Nanobody mutations at the surface of an SHSP domain

The target is an SHSP domain-containing protein from fabids.

Target sequence: MELGWWESAAGNVGPIVGAMDIGESDDAYLFRVSLLGVSRDEKDFSCDIDPDGTVFIKGVTTTGENTVCKHSQIFRMQTRNLCPPGHFSITFQLPGPVDHQQFKGNFGIDGMLEGIVKKRLS

Starting nanobody (both chains are numbered sequentially): QVQLVESGGGLVQAGGSLRLSCAASGSLFDIDLMGWYRQAPGKQREVVATSNRDGLNLYADSVKGRFTISRDNDKNTVDLQMNNLKPEDTADYYCRAFVEDDDDDIESYWGQGTQVTVSS

Structure prediction before any mutation:
């Protein structure tokens, strides 16, 4: 019997970066986006919503490096199952127009971006 | 710049099917979101279906289960398969694409539209 530490470290829990769910109530839209490994520094992340309901997410991933320097050591990564490092953008369209002034967003330490935005009545 | 050309519209009987296609051409930068929108006479333009770069496909409730959006990134096309068409689906259908330029600005482009008429 042989256990592959590298393969079991890959895991099957949780979605990859950028996976999302969208929900709808009578007067609002909710979206949740998996952004694990994404910098939460305000200069590196933005989430904007246009009145037509288009959502623009931009950020920087800090995972997937070939080497990591930590505690004065150089680690050569044996697996790279996390999102590659670099800039990214995610754009998606909510089902209808919104009141972008009534948008509440939170990007928490758990790596989840959650947005709630009121619909614009036509 | 980017140009979008729709095709596949026409007249069809209720219960029938049509396939719309949209081809993007020109300076083909990083195309992110593509989608289909429609406008019936006297109504506001509404989203029908969208597909983003990462494969997230979203549908209006009125078309779920009947319409299927698909995307070919090699050809820069987005198609809308419309099955079990209803007279309420009668509208001008428009393709839209969001494109990120060199300055990280996202611009959207619209096609000219293709008419779909569903007769009873």
């Amino acid at each position: 019997m042989e256990l592959g530490w590298w393969e079991s470290a890959a895991g099957n829990v949780g979605p990859i970066v950028g996976a999302m769910d969208i929900g709808e109530s009578d007067d609002a839209y909710l979206f949740r986006v998996s952004l694990l490994g994404v910098s939460r520094d305000e200069k590196d992340f933005s989430c904007d919503i246009d009145p037509d309901g288009t959502v623009f997410i931009k950020g920087v991933t800090t995972t997937g490096e070939n080497t990591v320097c930590k505690h004065s050591q150089i680690f050569r990564m044996q697996t790279r199952n996390l999102c590659p490092p670099g800039h990214f953008s995610i754009t998606f369209q909510l089902p209808g127009p919104v009141d972008h002034q009534q948008f509440k967003g939170n990007f928490g330490i758990d790596g989840m971006l959650e947005g709630i935005v009121k619909k614009r009545l036509s | 710049q980017v140009q979008l050309v729709e095709s596949g519209g026409g007249l069809v009987q209720a219960g029938g099917s049509l396939r719309l296609s949209c081809a993007a051409s020109g300076s083909l930068f990083d195309i992110d979101l593509m989608g289909w929108y429609r406008q019936a006479p006297g109504k506001q333009r509404e989203v029908v279906a969208t597909s983003n770069r990462d494969g997230l496909n979203l549908y209006a409730d009125s078309v779920k289960g009947r319409f299927t959006i698909s995307r070919d990134n090699d050809k820069n096309t987005v198609d809308l398969q419309m099955n079990n068409l209803k007279p309420e689906d009668t509208a001008d259908y428009y393709c839209r694409a969001f494109v990120e330029d060199d300055d990280d600005d996202i611009e959207s482009y619209w096609g000219q539209g293709t008419q779909v008429t569903v007769s009873s």

All structures and outcomes here are predictions from a model, and none has been checked by experiment.

1. Q: Is mutating the binder's Arg96 to Leu and Asp105 to Asn, both in CDR3, predicted to weaken or strengthen binding? A: To weaken it. Arg96 forms a salt bridge with the target's Asp52, while Asp105 has no lasting contact. The variant cannot be placed on the target with confidence. Leucine cannot pair with a carboxylate, so the lost bridge is the likely cause, though neither mutation is tried alone. The starting sequence remains the working design.

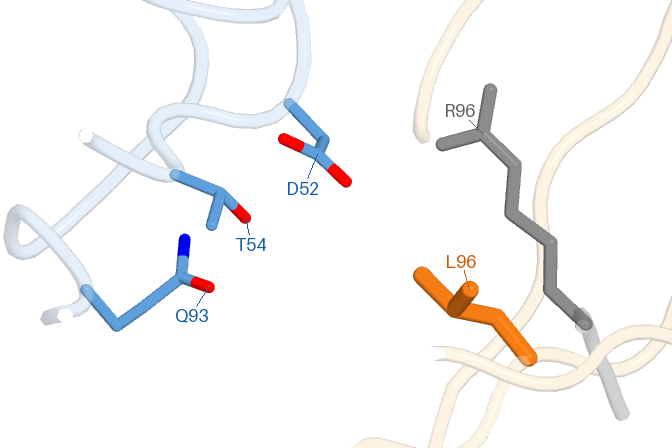
Arg96 to Leu near Asp52, Thr54 and Gln93, with the old side chain in gray, the new one in orange and target residues in blue. Dashes in these pictures mark polar contacts in a single prediction; the description keeps to bonds found in a majority of the models.

2. Q: In predicted binding, is Arg53 to Pro in CDR2 a gain, a loss or neutral? A: A loss. Arg53 hydrogen bonds to the target's Ser89, and with proline the model finds no reliable docking. Proline restricts the backbone and lacks an amide hydrogen, so a distorted loop may matter more than the missing bond. Arg53 stays.

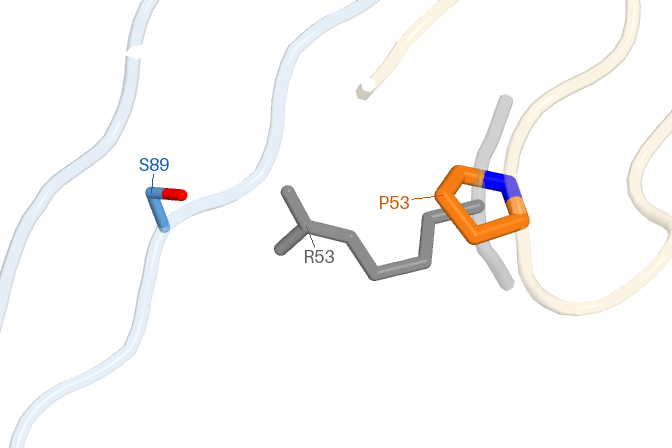
Arg53 to Pro beside the target's Ser89, with the variant overlaid on the earlier design's pose.

3. Q: Does Asp32 to Leu in CDR1 strengthen the binder's modelled hold on the target? A: Yes, it does. Aspartate hydrogen bonds to the target's Thr91, whereas leucine lies against both Ser89 and Thr91. The binder's Arg53 also gains a hydrogen bond to the backbone of Ser89. Covering this strand with a nonpolar side chain probably costs less than stripping water from a charged one. Leu32 enters the working design.

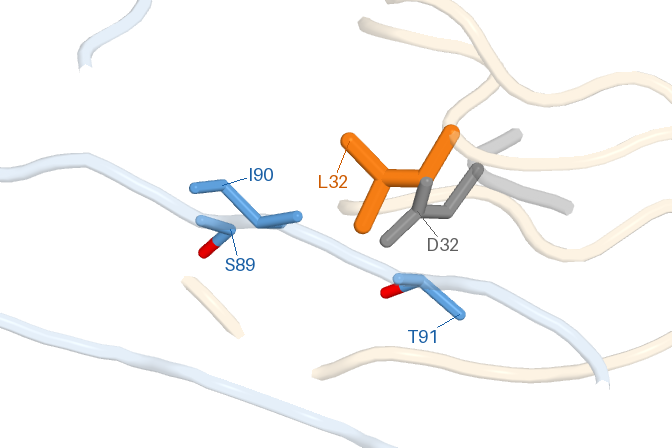
Asp32 to Leu against the target's Ser89, Ile90 and Thr91.

4. Q: What consequence do Leu58 to Val in CDR2 and Asp104 to Arg in CDR3 have for predicted binding? A: It becomes stronger. Leu58 touches the target's Ile22, and valine keeps that contact while adding Leu94 and Pro95. Arg104 retains the hydrogen bond from its backbone to the target's Lys58 and also rests against His87. A snugger nonpolar fit and the arginine's longer reach are both plausible reasons, and their shares cannot be separated. Both mutations are carried forward.

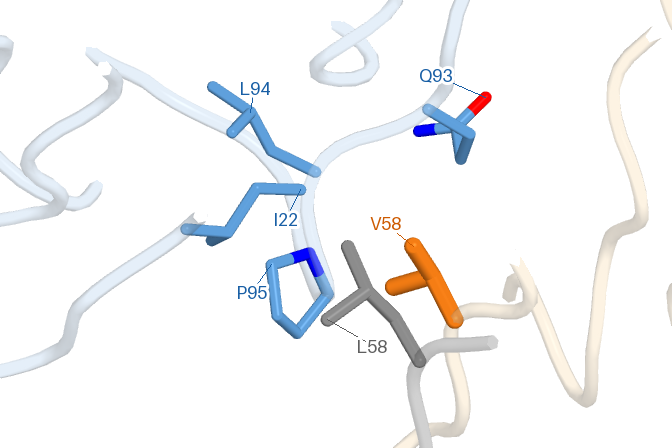
Leu58 to Val among the target's Ile22, Gln93, Leu94 and Pro95.

5. Q: For predicted binding, is Ile106 to Phe in CDR3 an upgrade or a downgrade? A: A downgrade. Isoleucine sits against the target's Phe56 and Lys58. Phenylalanine keeps both and reaches Ser89, and the binder's Arg104 gains a hydrogen bond to the backbone of the target's Phe88. These added contacts do not explain the decline, a reminder that touching more need not mean fitting better. Ile106 stays.

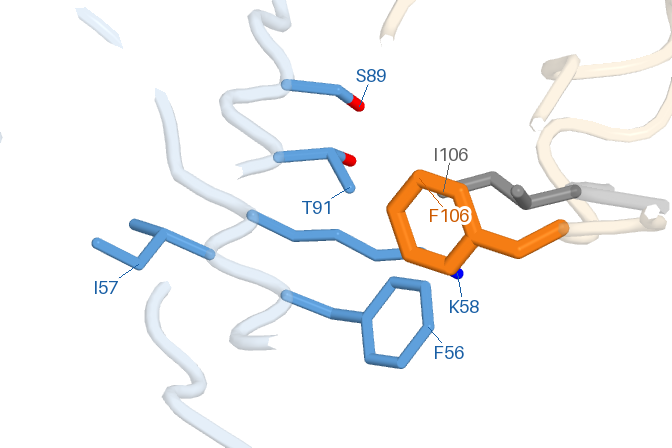
Ile106 to Phe near the target's Phe56, Lys58 and Ser89.

6. Q: Which word suits the predicted binding after Leu56 to Ser in CDR2, stronger or weaker? A: Weaker, by a wide margin. Leucine covers a hydrophobic patch formed by the target's Met20, Ile22 and Phe92. With serine, the binder has no dependable position on the target. A small polar side chain presumably leaves too much of that patch bare. The working design keeps Leu56.

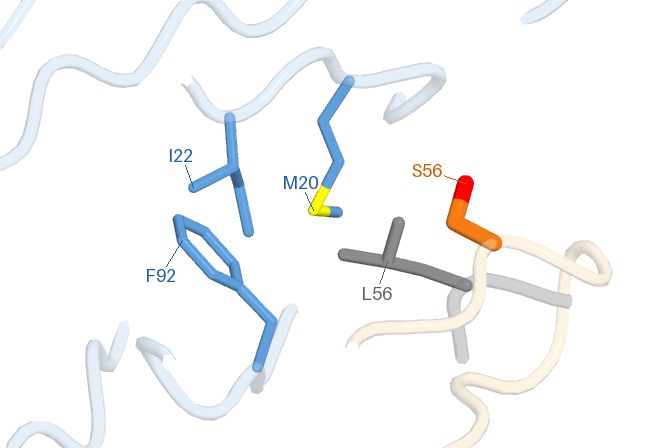
Leu56 to Ser facing the target's Met20, Ile22 and Phe92.

7. Q: Is Phe98 to Asp in CDR3 expected to weaken or strengthen binding? A: To weaken it greatly. The phenylalanine ring lies across the target's Thr54, Phe56 and Thr91, and the aspartate variant yields no trustworthy complex. The mutation removes a broad, flat surface and puts a negative charge against uncharged neighbors, and either could account for the drop. Phe98 stays.

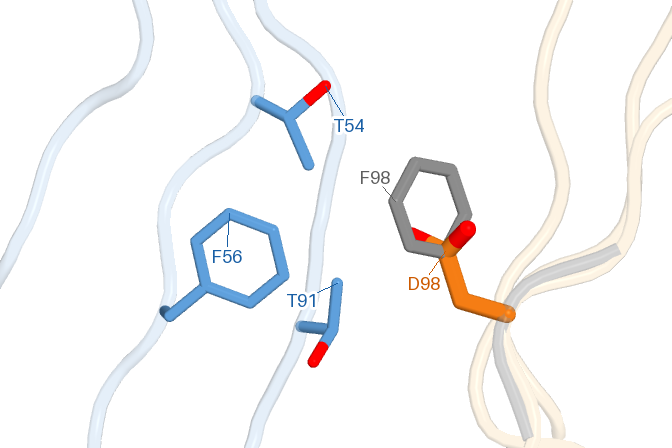
Phe98 to Asp by the target's Thr54, Phe56 and Thr91, with the variant overlaid on the earlier design's pose.

8. Q: Would you label Glu100 to Leu in CDR3 a gain, a loss or neutral for predicted binding? A: A large loss. Glutamate hydrogen bonds to the target's Ser89, and with leucine the model cannot settle on a binding mode. The missing bond need not be the whole reason, since a branched, greasy side chain may itself fit badly in this polar spot. The mutation is dropped.

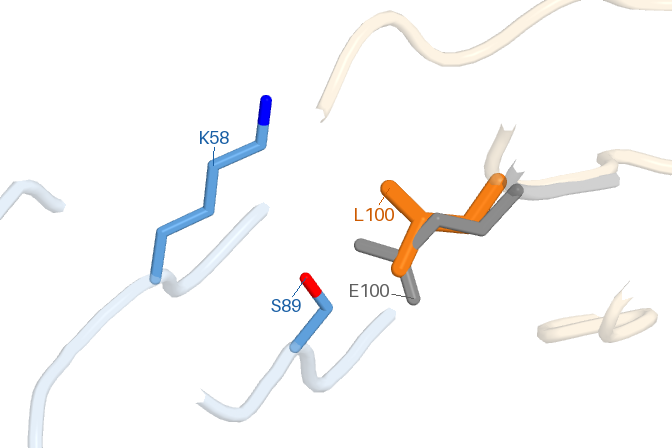
Glu100 to Leu near the target's Lys58 and Ser89, with the variant overlaid on the earlier design's pose.

9. Q: Do Asn52 to Arg and Leu56 to Ile, both in CDR2, tighten the binder's predicted grip? A: No, it gets weaker. Asn52 hydrogen bonds to the backbone of the target's Thr91 and touches Phe92, while arginine bonds to the backbone of Gly18 instead. Ile56 keeps only Met20 of leucine's three target partners, and the binder's Arg53 loses its bond to the Ser89 backbone. CDR2 seems to loosen its hold on this strand, though the variant alone cannot show which mutation is responsible. Neither is kept.

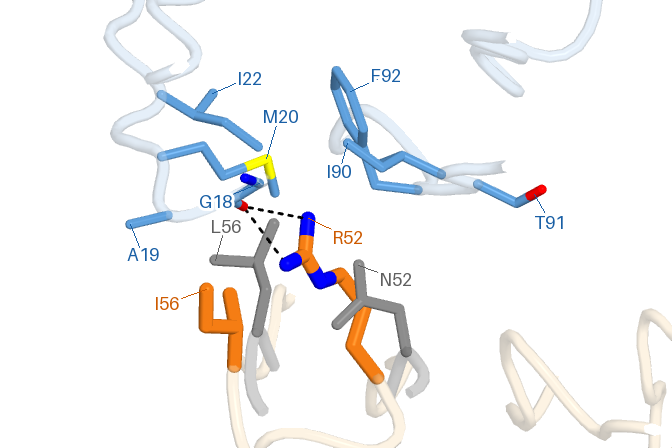
Asn52 to Arg and Leu56 to Ile near the target's Gly18, Met20, Ile22, Thr91 and Phe92.

10. Q: What do Asp54 to Tyr and Leu56 to Pro in CDR2 do to modelled binding? A: It becomes weaker. Asp54 only grazes the target's Met20 and Ile90, and tyrosine makes fuller contact with Gly18 and Ile90. Proline, however, keeps Met20 while giving up Ile22 and Phe92. The binder's Asn52 and Arg53 also lose their hydrogen bonds to the target's backbone. Either the bulky ring or the rigid proline could be shifting the loop, and the working design takes neither.

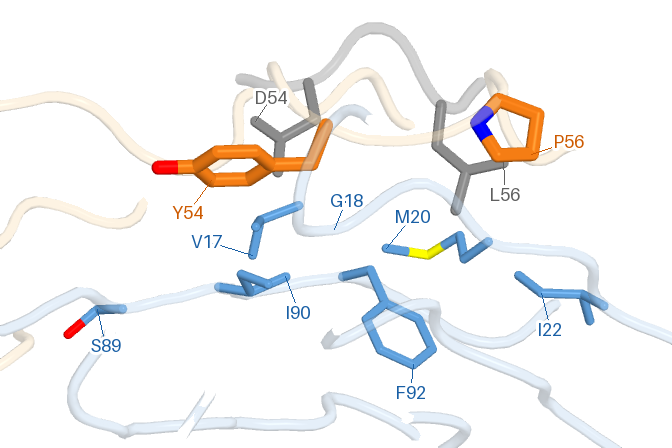
Asp54 to Tyr and Leu56 to Pro near the target's Gly18, Met20, Ile22, Ile90 and Phe92.

11. Q: Is Arg53 to Ser in CDR2 an upgrade or a downgrade for expected binding? A: Neither; it is a sideways move. Arginine hydrogen bonds to the backbone of the target's Ser89, while serine makes no persistent contact. That bond therefore appears dispensable, which supports the idea that proline's trouble here lay in the shape of the loop. With nothing gained, Arg53 stays.

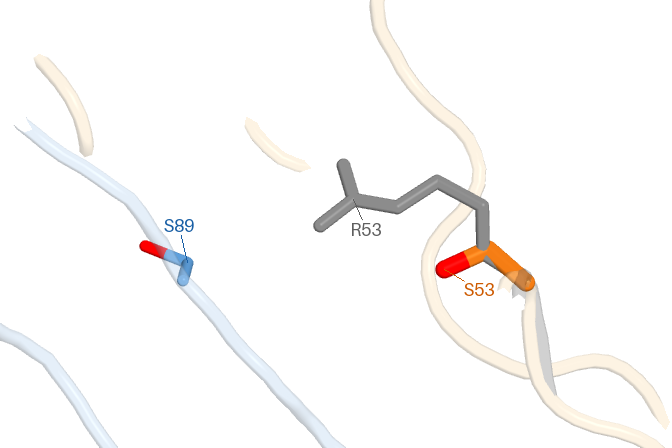
Arg53 to Ser beside the target's Ser89.

12. Q: Pick the word for predicted binding after Glu100 to Tyr in CDR3: stronger or weaker? A: Much weaker. Glutamate's hydrogen bond to the target's Ser89 gives way to a complex the model cannot arrange with any certainty. Tyrosine can form hydrogen bonds too, but its hydroxyl sits at the end of a large, stiff ring. Together with the leucine result, this suggests that hydrophobic bulk is unwelcome here. Glu100 stays.

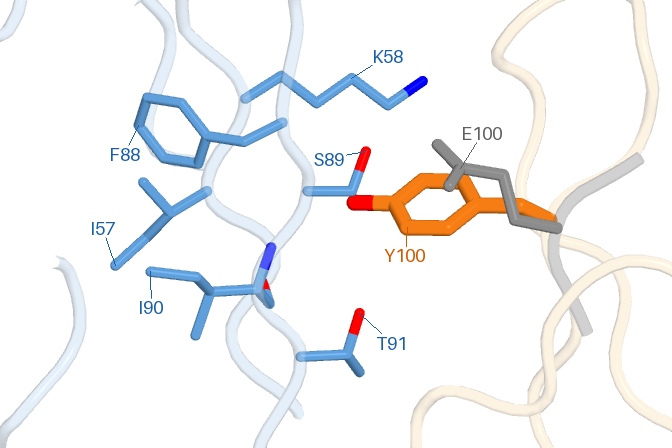
Glu100 to Tyr near the target's Lys58, Phe88 and Ser89, with the variant overlaid on the earlier design's pose.

13. Q: Does Phe29 to Leu in CDR1 weaken or strengthen computed binding? A: It strengthens it. Neither side chain stays in touch with the target, so the contacts offer no explanation. The smaller residue might change how CDR1 settles against the rest of the nanobody, but that is conjecture. Leu29 joins the working design.

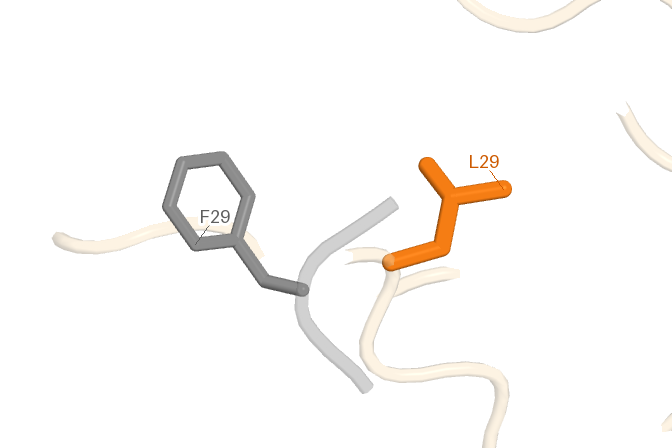
Phe29 to Leu, with no target residue near enough to be drawn.

14. Q: Is Phe98 to His in CDR3 a predicted gain, a loss or neutral? A: Neutral. In the current working design, phenylalanine contacts the target's Thr54 and Phe56. Histidine keeps both and adds Thr91, while the binder's Asn52 picks up contact with the target's Phe92. Set beside the aspartate result, this suggests that a flat ring is what counts, even a fairly polar one. Phe98 is retained.

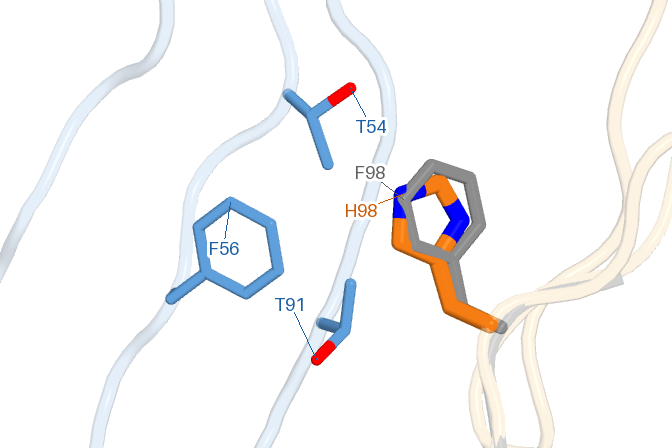
Phe98 to His against the target's Thr54, Phe56 and Thr91.

15. Q: Does Leu56 to Ile in CDR2, on its own, strengthen the predicted hold on the target? A: No, binding stays roughly where it was. Leucine now touches the target's Met20 and Phe92, and isoleucine only Met20. A similarly sized hydrophobic group apparently suffices. This points to Asn52 to Arg as the likelier problem in variant 9, although the working design has since acquired Leu29. Leu56 stays.

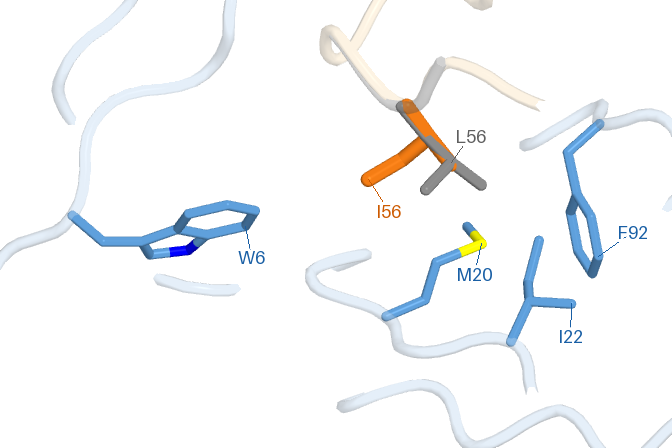
Leu56 to Ile near the target's Trp6, Met20, Ile22 and Phe92.

16. Q: What consequence does Tyr59 to His in CDR2 have for predicted binding? A: Essentially none. Both rings just brush the target's Pro95, so there is probably little at stake at this edge of the interface. The binder's framework residue Tyr37 stops leaning against the target's Gln93, at no evident cost. Tyr59 is kept.

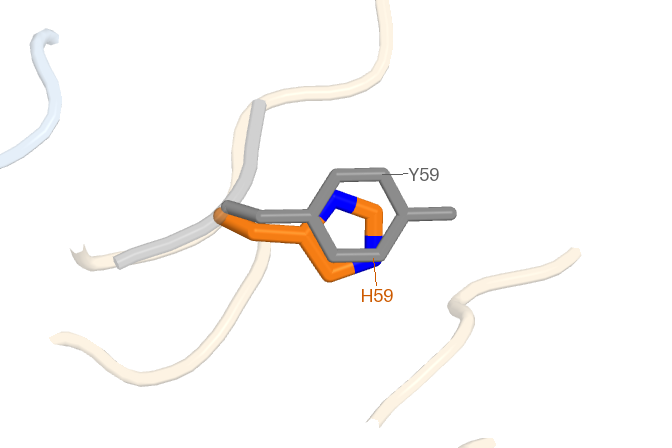
Tyr59 to His, with no target residue near enough to be drawn.

17. Q: For modelled binding, is Leu32 to Tyr in CDR1 an upgrade or a downgrade? A: A steep downgrade. Leucine fits against the target's Ser89 and Thr91, whereas the tyrosine variant has no convincing docked arrangement. Both aspartate and leucine are accommodated here, so the likely explanation is that the ring is too large for the space above the strand. Leu32 stays.

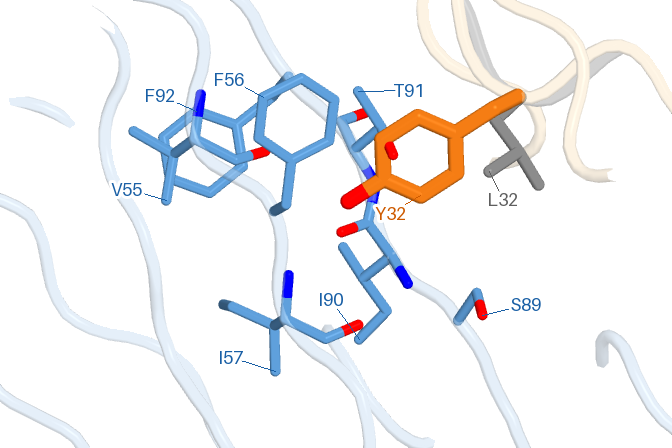
Leu32 to Tyr near the target's Phe56, Ser89 and Thr91, with the variant overlaid on the earlier design's pose.

18. Q: With Asp54 to Asn in CDR2 and Glu100 to Ser in CDR3, is predicted binding stronger or weaker? A: Neither; about equal. Asp54 skims the target's Ile90, whereas asparagine settles against Trp6 and Met20. Ser100 gives up glutamate's hydrogen bond to the target's Ser89 and finds no steady partner. The binder's Asn52 and Phe98 gain contact with the target's Phe92 and Thr91, respectively. A small polar residue at 100 seems tolerable, though Asn54 could be offsetting a loss. Neither mutation is adopted.

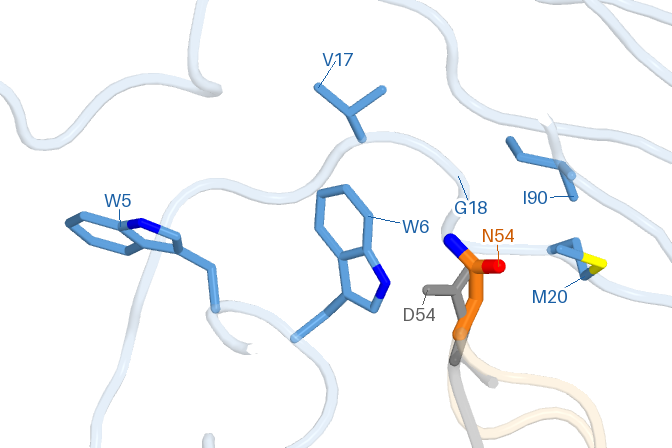
Asp54 to Asn near the target's Trp5, Trp6, Met20 and Ile90.

The best design overall comes from variant 13 and carries Phe29 to Leu, Asp32 to Leu, Leu58 to Val and Asp104 to Arg. It is predicted to bind far better than the starting nanobody, and its interface is modelled with confidence.

Final sequence: QVQLVESGGGLVQAGGSLRLSCAASGSLLDILLMGWYRQAPGKQREVVATSNRDGLNVYADSVKGRFTISRDNDKNTVDLQMNNLKPEDTADYYCRAFVEDDDRDIESYWGQGTQVTVSS

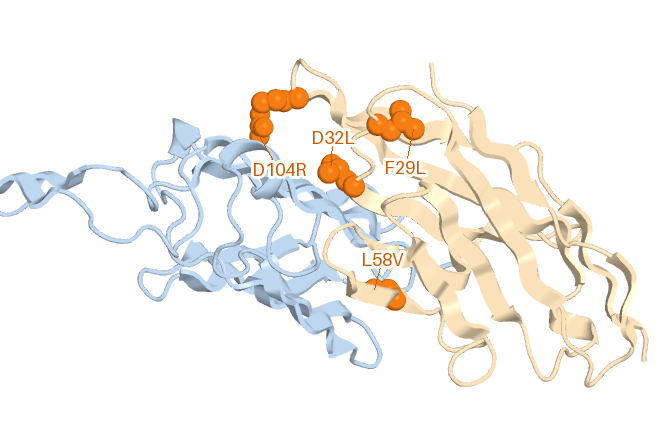
The whole final complex, with the target in pale blue, the binder in pale orange and side chains that differ from the start as orange spheres.

The predictions favor a binder that covers the target's strand from Ser89 to Gln93 with modestly sized side chains. Leucine suits binder position 32, next to Leu33, and Asn52 supplies a hydrogen bond to the target's backbone. The binder's Tyr37, Val47 and Thr50 gather around the target's Gln93, though they were never varied.

On one side of that strand, the target's Met20 patch favors leucine or isoleucine at binder position 56. On the other, its Phe56 favors a ring at binder position 98, phenylalanine or histidine, and isoleucine over phenylalanine at 106. The binder's Arg96 appears worth keeping opposite the target's Asp52, and position 100 seems to need a polar residue without a bulky ring. Val58 and Arg104 are favored as a pair, and Leu29 helps without touching the target.

The predictions argue against tyrosine at binder position 32, proline at 53, serine at 56, aspartate at 98, and leucine or tyrosine at 100. They also disfavor CDR2 changes that cost Asn52 its hydrogen bond to the backbone of the target's Thr91.